Client: The target is endolytic peptidoglycan transglycosylase RlpA: MTRRSNPSAMVAALMLAIALGGCASTRIGPGAGVYQRGEAGYYAARFDGRTTASGETYNPHALTAAHRSLPMGSWVRVVNLDNHRHVTVRINDRGPFVHGRVIDLSAAAAKRLKMRRQGVVPVTLQILSEPH

The starting antibody Fv, numbered sequentially along each chain, is: VH: QVQLVQSGAEVKKPGASVKVSCKASGYTSLDSAFHWVRQAPGQGLEWMGRIILHGGRTKYAPRLQDRVTMTRDTSTSTVYMELSSLRSEDTAVYYCARDDENVVLSIAYWGQGTTVTVSS VL: DVVMTQSPLSLPVTLGQPASISCKSSQSLQFDPNINLLNWFQQRPGQSPRRLIYEASKRSSGVPDRFSGSGSGTDFTLKISRVEAEDVGVYYCMQSYSALTTFGQGTRLEIK

Predicted starting complex, target first:
């Protein structure tokens, strides 16, 4: 467990009765399973320096991503189903709003997944941790 | 709840081709991966390749890549494996299998198998 | 690319005794600190394979607790604490770390 700021995280941490649900401040551990399946895209170069929905500046060299609903600051493992590569990204933006797309990756994350030639690849997402 | 139903047994002559179908019933995600695995009599399991339903994205075992083609029909949740230029050593049971929706990169469901016999 | 090597290839066991099957990979299968992409399958005579273990150590639903998996990196073990007659069959390890999935040769478990 990475967060120690508040006992509220204990509502969901690793008690077997709590394994059925996460608390707002508690990370669901590795092996909690696939959260979502779909396609990943990535940011075009024109977005460099734009403000994300979290209020951060988009940095193409950081391992970040957009997701429709996950809390800002969530850490997500993204697995490229074409080549079995993976990357862990922090959610700092909203979107994508295209049917079938579940995540848009920073340029650096897309490079790690070796997906730039394809542009769009099938992925699984696992939530590694959520802020709060 | 997920069932994989394969087409029936086939008898072929050397040099022919065979096409085996595998239909998934129950829930199947567009990003589901379907694997083909064969087993010659008395032998172990040999992975032949996989296809991802959406986009028809394939990966083939290098040993078979010149002779195997995998295709799909997303509207019926059906995948196909075609093996060409058949030889007697291609006599085997051919299984389709599907990944686990909840476990990263793991095969969870298996079809009943299709016996393909290649004989003169 | 990734070669999976099982031992032994033939495993005669007395009913009620433990059994242990080794699987070694030519590369690390560690996907992250807590996940090794190593699976174990059982194939009973005349049946399709059935997954027993995923992520090296996690039992699939409906698999008896006498089956356990362990190991990490390149060295993995499947154990059966007390062999029962229904455990007769061939056991395969499989790696899914590479997009070129590969199986071990199989271990035939028989009651002696």
């Amino acid at each position: 467990m990475t967060r120690r700021s508040n006992p509220s995280a204990m509502v969901a941490a690793l008690m077997l009765a709590i394994a059925l649900g996460g608390c707002a401040s508690t990370r669901i551990g590795p092996g909690a399973g696939v959260y979502q399946r779909g396609e990943a895209g990535y940011y075009a170069a024109r977005f460099d320096g734009r403000t994300t929905a979290s209020g951060e500046t988009y940095n193409p060299h950081a391992l970040t991503a957009a997701h429709r609903s996950l809390p800002m600051g969530s850490w997500v493992r993204v697995v490229n189903l074409d080549n079995h590569r993976h990357v862990t990204v922090r959610i700092n933006d909203r979107g994508p709003f295209v049917h079938g797309r579940v995540i848009d990756l920073s340029a650096a994350a897309a490079k790690r997944l070796k997906m730039r030639r394809q542009g769009v690849v099938p992925v699984t997402l696992q939530i590694l941790s959520e802020p709060h | 709840q997920v069932q994989l139903v394969q087409s029936g047994a086939e008898v072929k002559k050397p040099g022919a081709s065979v096409k085996v179908s595998c239909k998934a019933s129950g829930y199947t995600s567009l990003d589901s991966a379907f694997h083909w695995v064969r087993q010659a009599p008395g032998q172990g399991l040999e992975w032949m390749g996989r296809i991802i339903l959406h986009g028809g994205r394939t990966k083939y075992a290098p040993r078979l890549q010149d002779r195997v083609t995998m295709t799909r029909d997303t509207s019926t949740s059906t995948v196909y494996m075609e093996l060409s230029s058949l030889r007697s050593e291609d006599t085997a049971v051919y299984y389709c299998a599907r990944d686990d929706e909840n476990v990263v990169l793991s095969i969870a469901y298996w079809g009943q198998g299709t016996t393909v016999t290649v004989s003169s | 690319d990734v070669v999976m090597t099982q031992s032994p290839l033939s495993l005669p066991v007395t009913l009620g005794q433990p059994a242990s099957i080794s699987c070694k990979s030519s590369q690390s299968l560690q996907f992250d600190p807590n996940i090794n992409l190593l699976n174990w399958f059982q194939q009973r005579p005349g049946q399709s394979p059935r997954r027993l273990i995923y992520e090296a150590s996690k039992r699939s639903s409906g698999v008896p607790d006498r089956f356990s998996g362990s190991g990490s990196g390149t060295d993995f073990t499947l154990k059966i604490s007390r062999v029962e007659a229904e455990d007769v069959g061939v056991y395969y390890c499989m790696q899914s770390y590479s997009a070129l999935t590969t199986f071990g040769q199989g271990t035939r478990l028989e009651i002696k």

Consultant: Every structure, and every gain, loss or neutral effect described here, is computed rather than measured.

Client: If the binder carries heavy-chain S32F and G55R, does its predicted binding get stronger?

Consultant: Yes, it is predicted to get stronger. Neither original residue has a lasting contact with the target. Now heavy-chain F32 rests against target R37, while heavy-chain R55 lies along target E39 and pairs with its negative charge. The backbone of heavy-chain E101 also gains a hydrogen bond to target R37. Either replacement could be responsible, and both carry forward in the new parent.

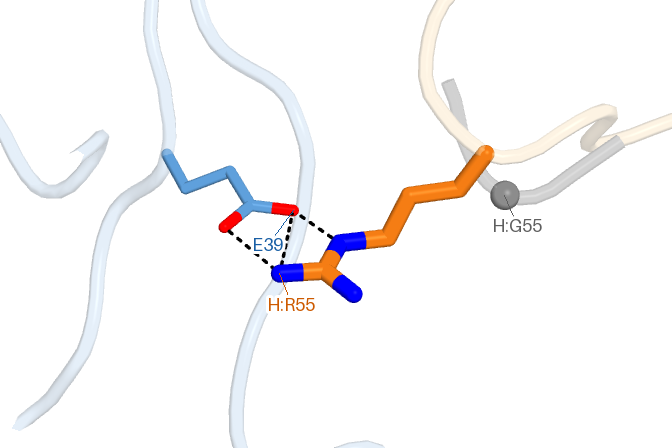
Heavy-chain G55R beside target E39, with the old side chain gray, the new one orange and target residues blue. In every panel, a dashed line is a polar contact in that particular model; the description keeps to bonds found in a majority of the models.

Client: Does heavy-chain R50Y help or hurt?

Consultant: It hurts badly in the prediction. Heavy-chain R50 hydrogen-bonds to the backbone of target L81 and D82, and tyrosine probably cannot match arginine's several hydrogen-bond donors. The mutant cannot be placed reliably on the target, so its contacts are unknown. The parent stays.

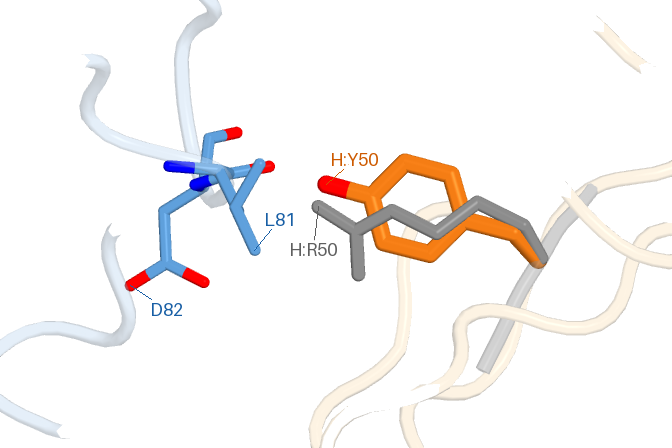
Heavy-chain R50Y, laid onto the parent's pose, with target L81 and D82.

Client: In the model, do heavy-chain E101S and light-chain F31G tighten or loosen the complex?

Consultant: They loosen it, and both are dropped. Heavy-chain S101 keeps the backbone hydrogen bond to target R37. Light-chain F31, however, covers target V79 and H86 and bonds to the latter through its backbone, whereas glycine only grazes that histidine. Light-chain D32 also trades its salt bridge with target R77 for backbone hydrogen bonds to target R77 and H86. The missing ring is the likelier cause, though the replacements are not separated.

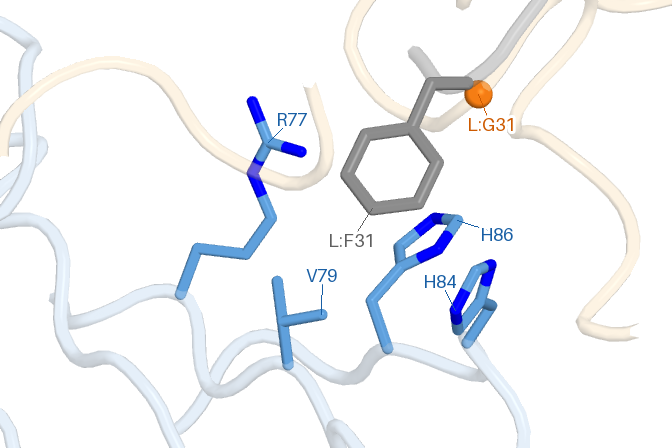
Light-chain F31G with target R77, V79, H84 and H86.

Client: Is predicted binding gained or reduced with heavy-chain D31N and light-chain A99N?

Consultant: Neither; it is about the same. Heavy-chain residue 31 shifts its contact from target R37 to G38. Light-chain N99 sits against target N83 and H84, as alanine does, and adds a hydrogen bond to the backbone of target D82. That bond may only repay the cost of taking an amide out of water. The parent stands.

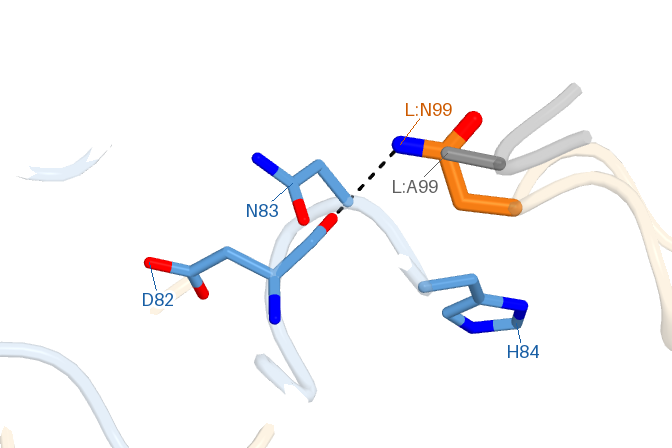
Light-chain A99N with target D82, N83 and H84.

Client: Can light-chain F31M and I35Y be regarded as beneficial for engaging the target?

Consultant: No, the pair is predicted to be inconsequential and is not kept. Light-chain M31 preserves the phenylalanine's contacts and also reaches target R77. Light-chain Y35 leans on that arginine, which isoleucine only brushes, and hydrogen-bonds to target Q126. Other contacts appear too, but heavy-chain I52 and R55 lose their packing against target P122 and E39 respectively, so gains and losses may cancel.

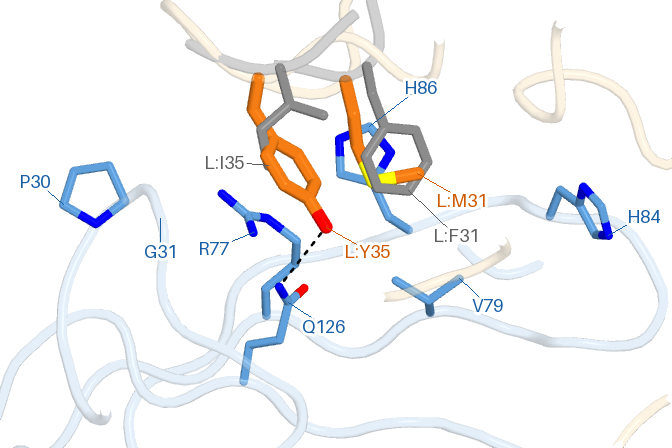
Light-chain F31M and I35Y with target residues including R77, V79, H86 and Q126.

Client: If the binder carries light-chain D32E, does it bind more strongly in the model?

Consultant: No, predicted binding stays about the same, and the parent remains. Both acids form a salt bridge with target R77. The longer glutamate also lies against that arginine and hydrogen-bonds to target H86, which suggests that extra reach adds little once the charges are paired.

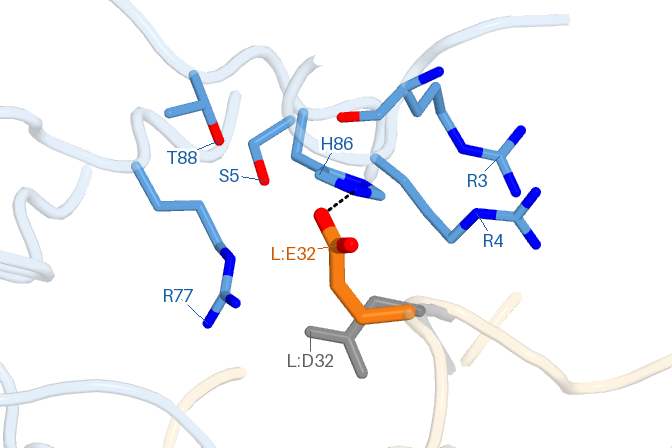
Light-chain D32E with target residues including R77, H86 and T88.

Client: Does light-chain K58N help or hurt?

Consultant: Neither, by the prediction. The lysine only skims target G31, and asparagine has no persistent contact, so there seems to be little to lose. The parent keeps its lysine.

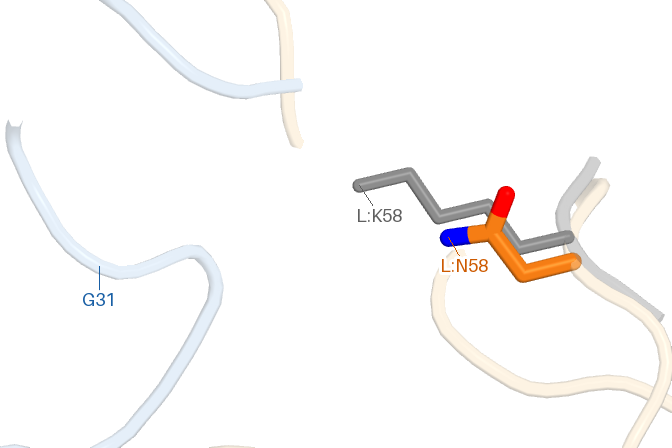
Light-chain K58N with target G31.

Client: Do heavy-chain K59N and light-chain F31W tighten or loosen the modelled complex?

Consultant: Neither; it holds about as well. Heavy-chain N59 turns a faint contact with target D82 into a hydrogen bond to its backbone. Light-chain W31 keeps the phenylalanine's contacts, adds target R77 and bonds to the backbone of target H84. Perhaps offsetting this, heavy-chain R50 loses its bond to target D82, heavy-chain R57 stops packing there, and heavy-chain V104 leaves target V79. Neither replacement is kept.

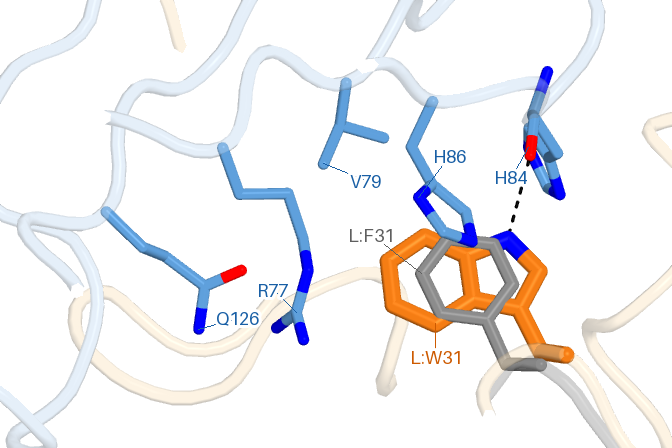
Light-chain F31W, with the parent laid onto the mutant's pose, near target R77, V79, H84, H86 and Q126.

Client: Is binding gained or reduced with heavy-chain F32L and R57P?

Consultant: Reduced, in the prediction, so the parent stays. Heavy-chain L32 still meets target R37. Heavy-chain P57 gives up all the arginine provides: contact with target D82 and P122, a salt bridge to that aspartate, and a hydrogen bond to the backbone of target V120. Heavy-chain R55 picks up target D82 and P122, but heavy-chain R50 loses its bonds to target L81 and D82. Proline may distort the loop, although the leucine could share the blame.

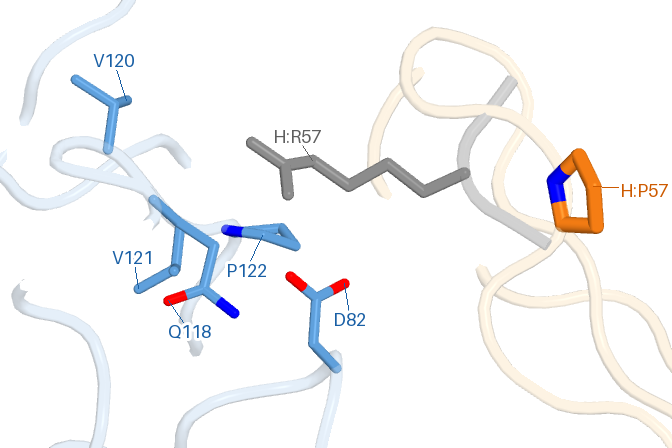
Heavy-chain R57P with target residues including D82, V120 and P122.

Client: Can light-chain F31Q be regarded as beneficial?

Consultant: No, it is predicted to be detrimental and is dropped. Glutamine keeps the contacts with target H86 and gains packing and a hydrogen bond with target R77, but no longer touches target V79. A polar amide seems a poor substitute for a large hydrophobic side chain on this patch.

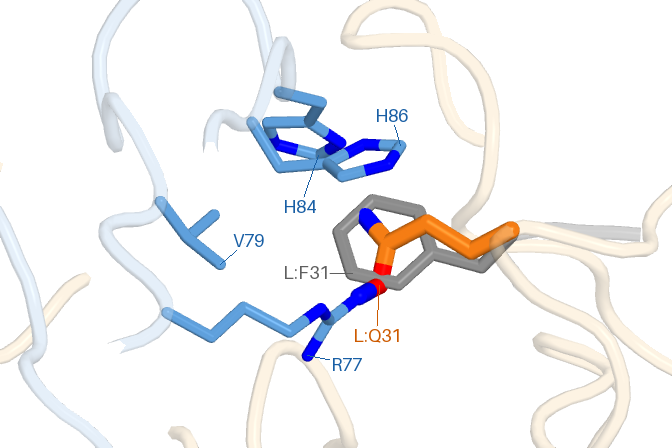
Light-chain F31Q with target R77, V79, H84 and H86.

Client: If the binder carries light-chain E55N, does its binding get stronger?

Consultant: No, it is predicted to weaken instead. The glutamate makes only glancing contact with target G31, and asparagine makes none that lasts. These contacts do not explain the loss. The parent is retained.

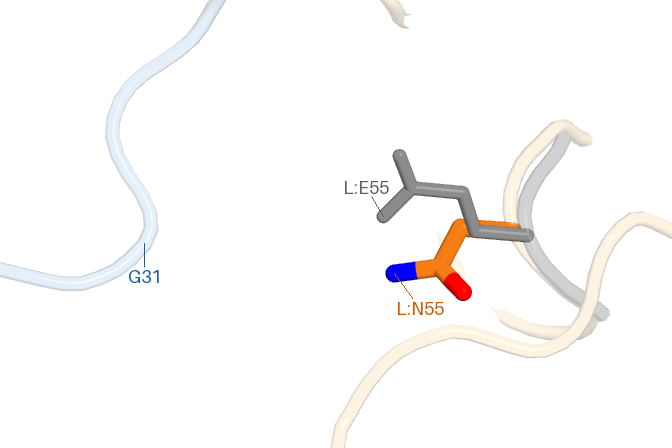
Light-chain E55N with target G31.

Client: Does heavy-chain R57Y help or hurt?

Consultant: Neither, in the model. Tyrosine gives up the arginine's links to target D82 and V120, stays against target P122, and touches and hydrogen-bonds to target E39. Meanwhile heavy-chain K59 takes over the salt bridge with target D82 and bonds to its backbone, which plausibly compensates. The parent keeps arginine.

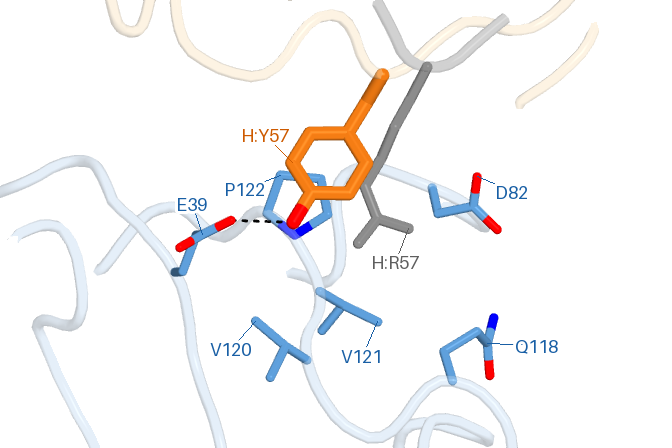
Heavy-chain R57Y with target residues including E39, D82, V120 and P122.

Client: In the model, does heavy-chain D31F tighten or loosen the complex?

Consultant: It tightens the complex. The aspartate rests only on target R37, whereas phenylalanine spreads across target R37, G38, E39 and P122. Heavy-chain I52 and R55 lose their packing against target P122 and E39 respectively, but the broad ring probably covers this surface better. Removing a negative charge near target E39 may also help, though the earlier mutant containing heavy-chain D31N does that without a gain. This becomes the parent.

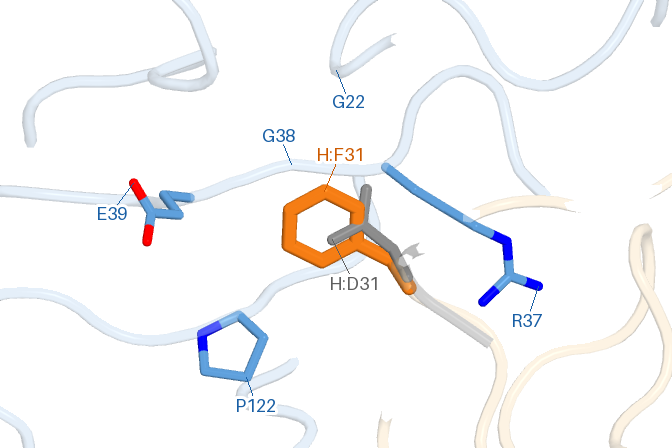
Heavy-chain D31F, with the earlier binder laid onto the new pose, near target residues including R37, G38, E39 and P122.

Client: Is predicted binding gained or reduced with light-chain F31M and A99P?

Consultant: Neither; it is essentially unchanged, and the pair is not kept. Light-chain P99 meets target N83 and H84 just as alanine does. Light-chain M31 holds on to target H86 and exchanges target V79 for R77. Glutamine also loses that valine and fares worse, so hydrophobic character may matter more than this particular contact.

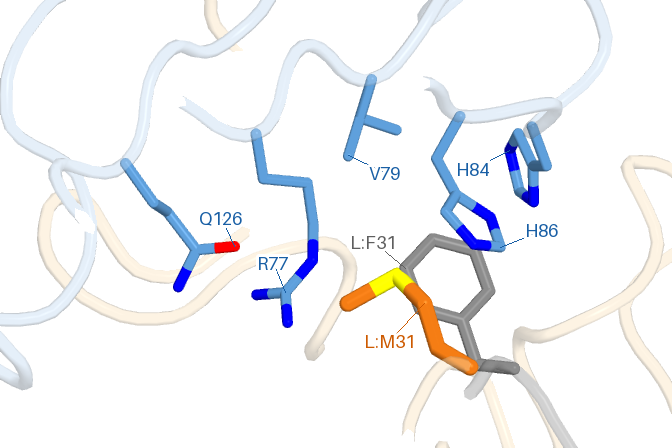
Light-chain F31M with target R77, V79, H84, H86 and Q126.

Client: Which design comes out best overall?

Consultant: The one carrying heavy-chain D31F, S32F and G55R. It is predicted to be far better than the start, with a confidently modelled interface: VH: QVQLVQSGAEVKKPGASVKVSCKASGYTSLFFAFHWVRQAPGQGLEWMGRIILHRGRTKYAPRLQDRVTMTRDTSTSTVYMELSSLRSEDTAVYYCARDDENVVLSIAYWGQGTTVTVSS VL: DVVMTQSPLSLPVTLGQPASISCKSSQSLQFDPNINLLNWFQQRPGQSPRRLIYEASKRSSGVPDRFSGSGSGTDFTLKISRVEAEDVGVYYCMQSYSALTTFGQGTRLEIK

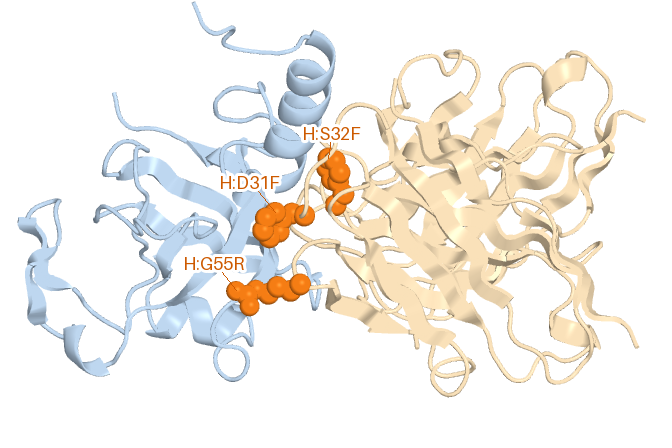
The final complex, with the target pale blue, the binder pale orange and the side chains from heavy-chain D31F, S32F and G55R as orange spheres.

Client: What does this target want from a binder?

Consultant: The predictions favor fuller coverage of the target strand from R37 to E39: phenylalanine at heavy-chain 31, plus phenylalanine at heavy-chain 32 and arginine at heavy-chain 55, whose benefit is seen only as a pair. Around target L81 and D82, they favor heavy-chain R50 bonding to the backbone, with a nearby positive charge such as heavy-chain R57 for the aspartate.

Near target V79 and H86, they favor a large hydrophobic residue at light-chain 31, where methionine and tryptophan are tolerated in paired replacements. Either acid at light-chain 32 suits target R77. Heavy-chain V104 and L105 also cover target V79, though no mutant tests them.

The predictions argue against tyrosine at heavy-chain 50, glutamine at light-chain 31 and asparagine at light-chain 55, and less certainly against proline at heavy-chain 57 and glycine at light-chain 31. Extra hydrogen bonds alone do not reliably improve predicted binding.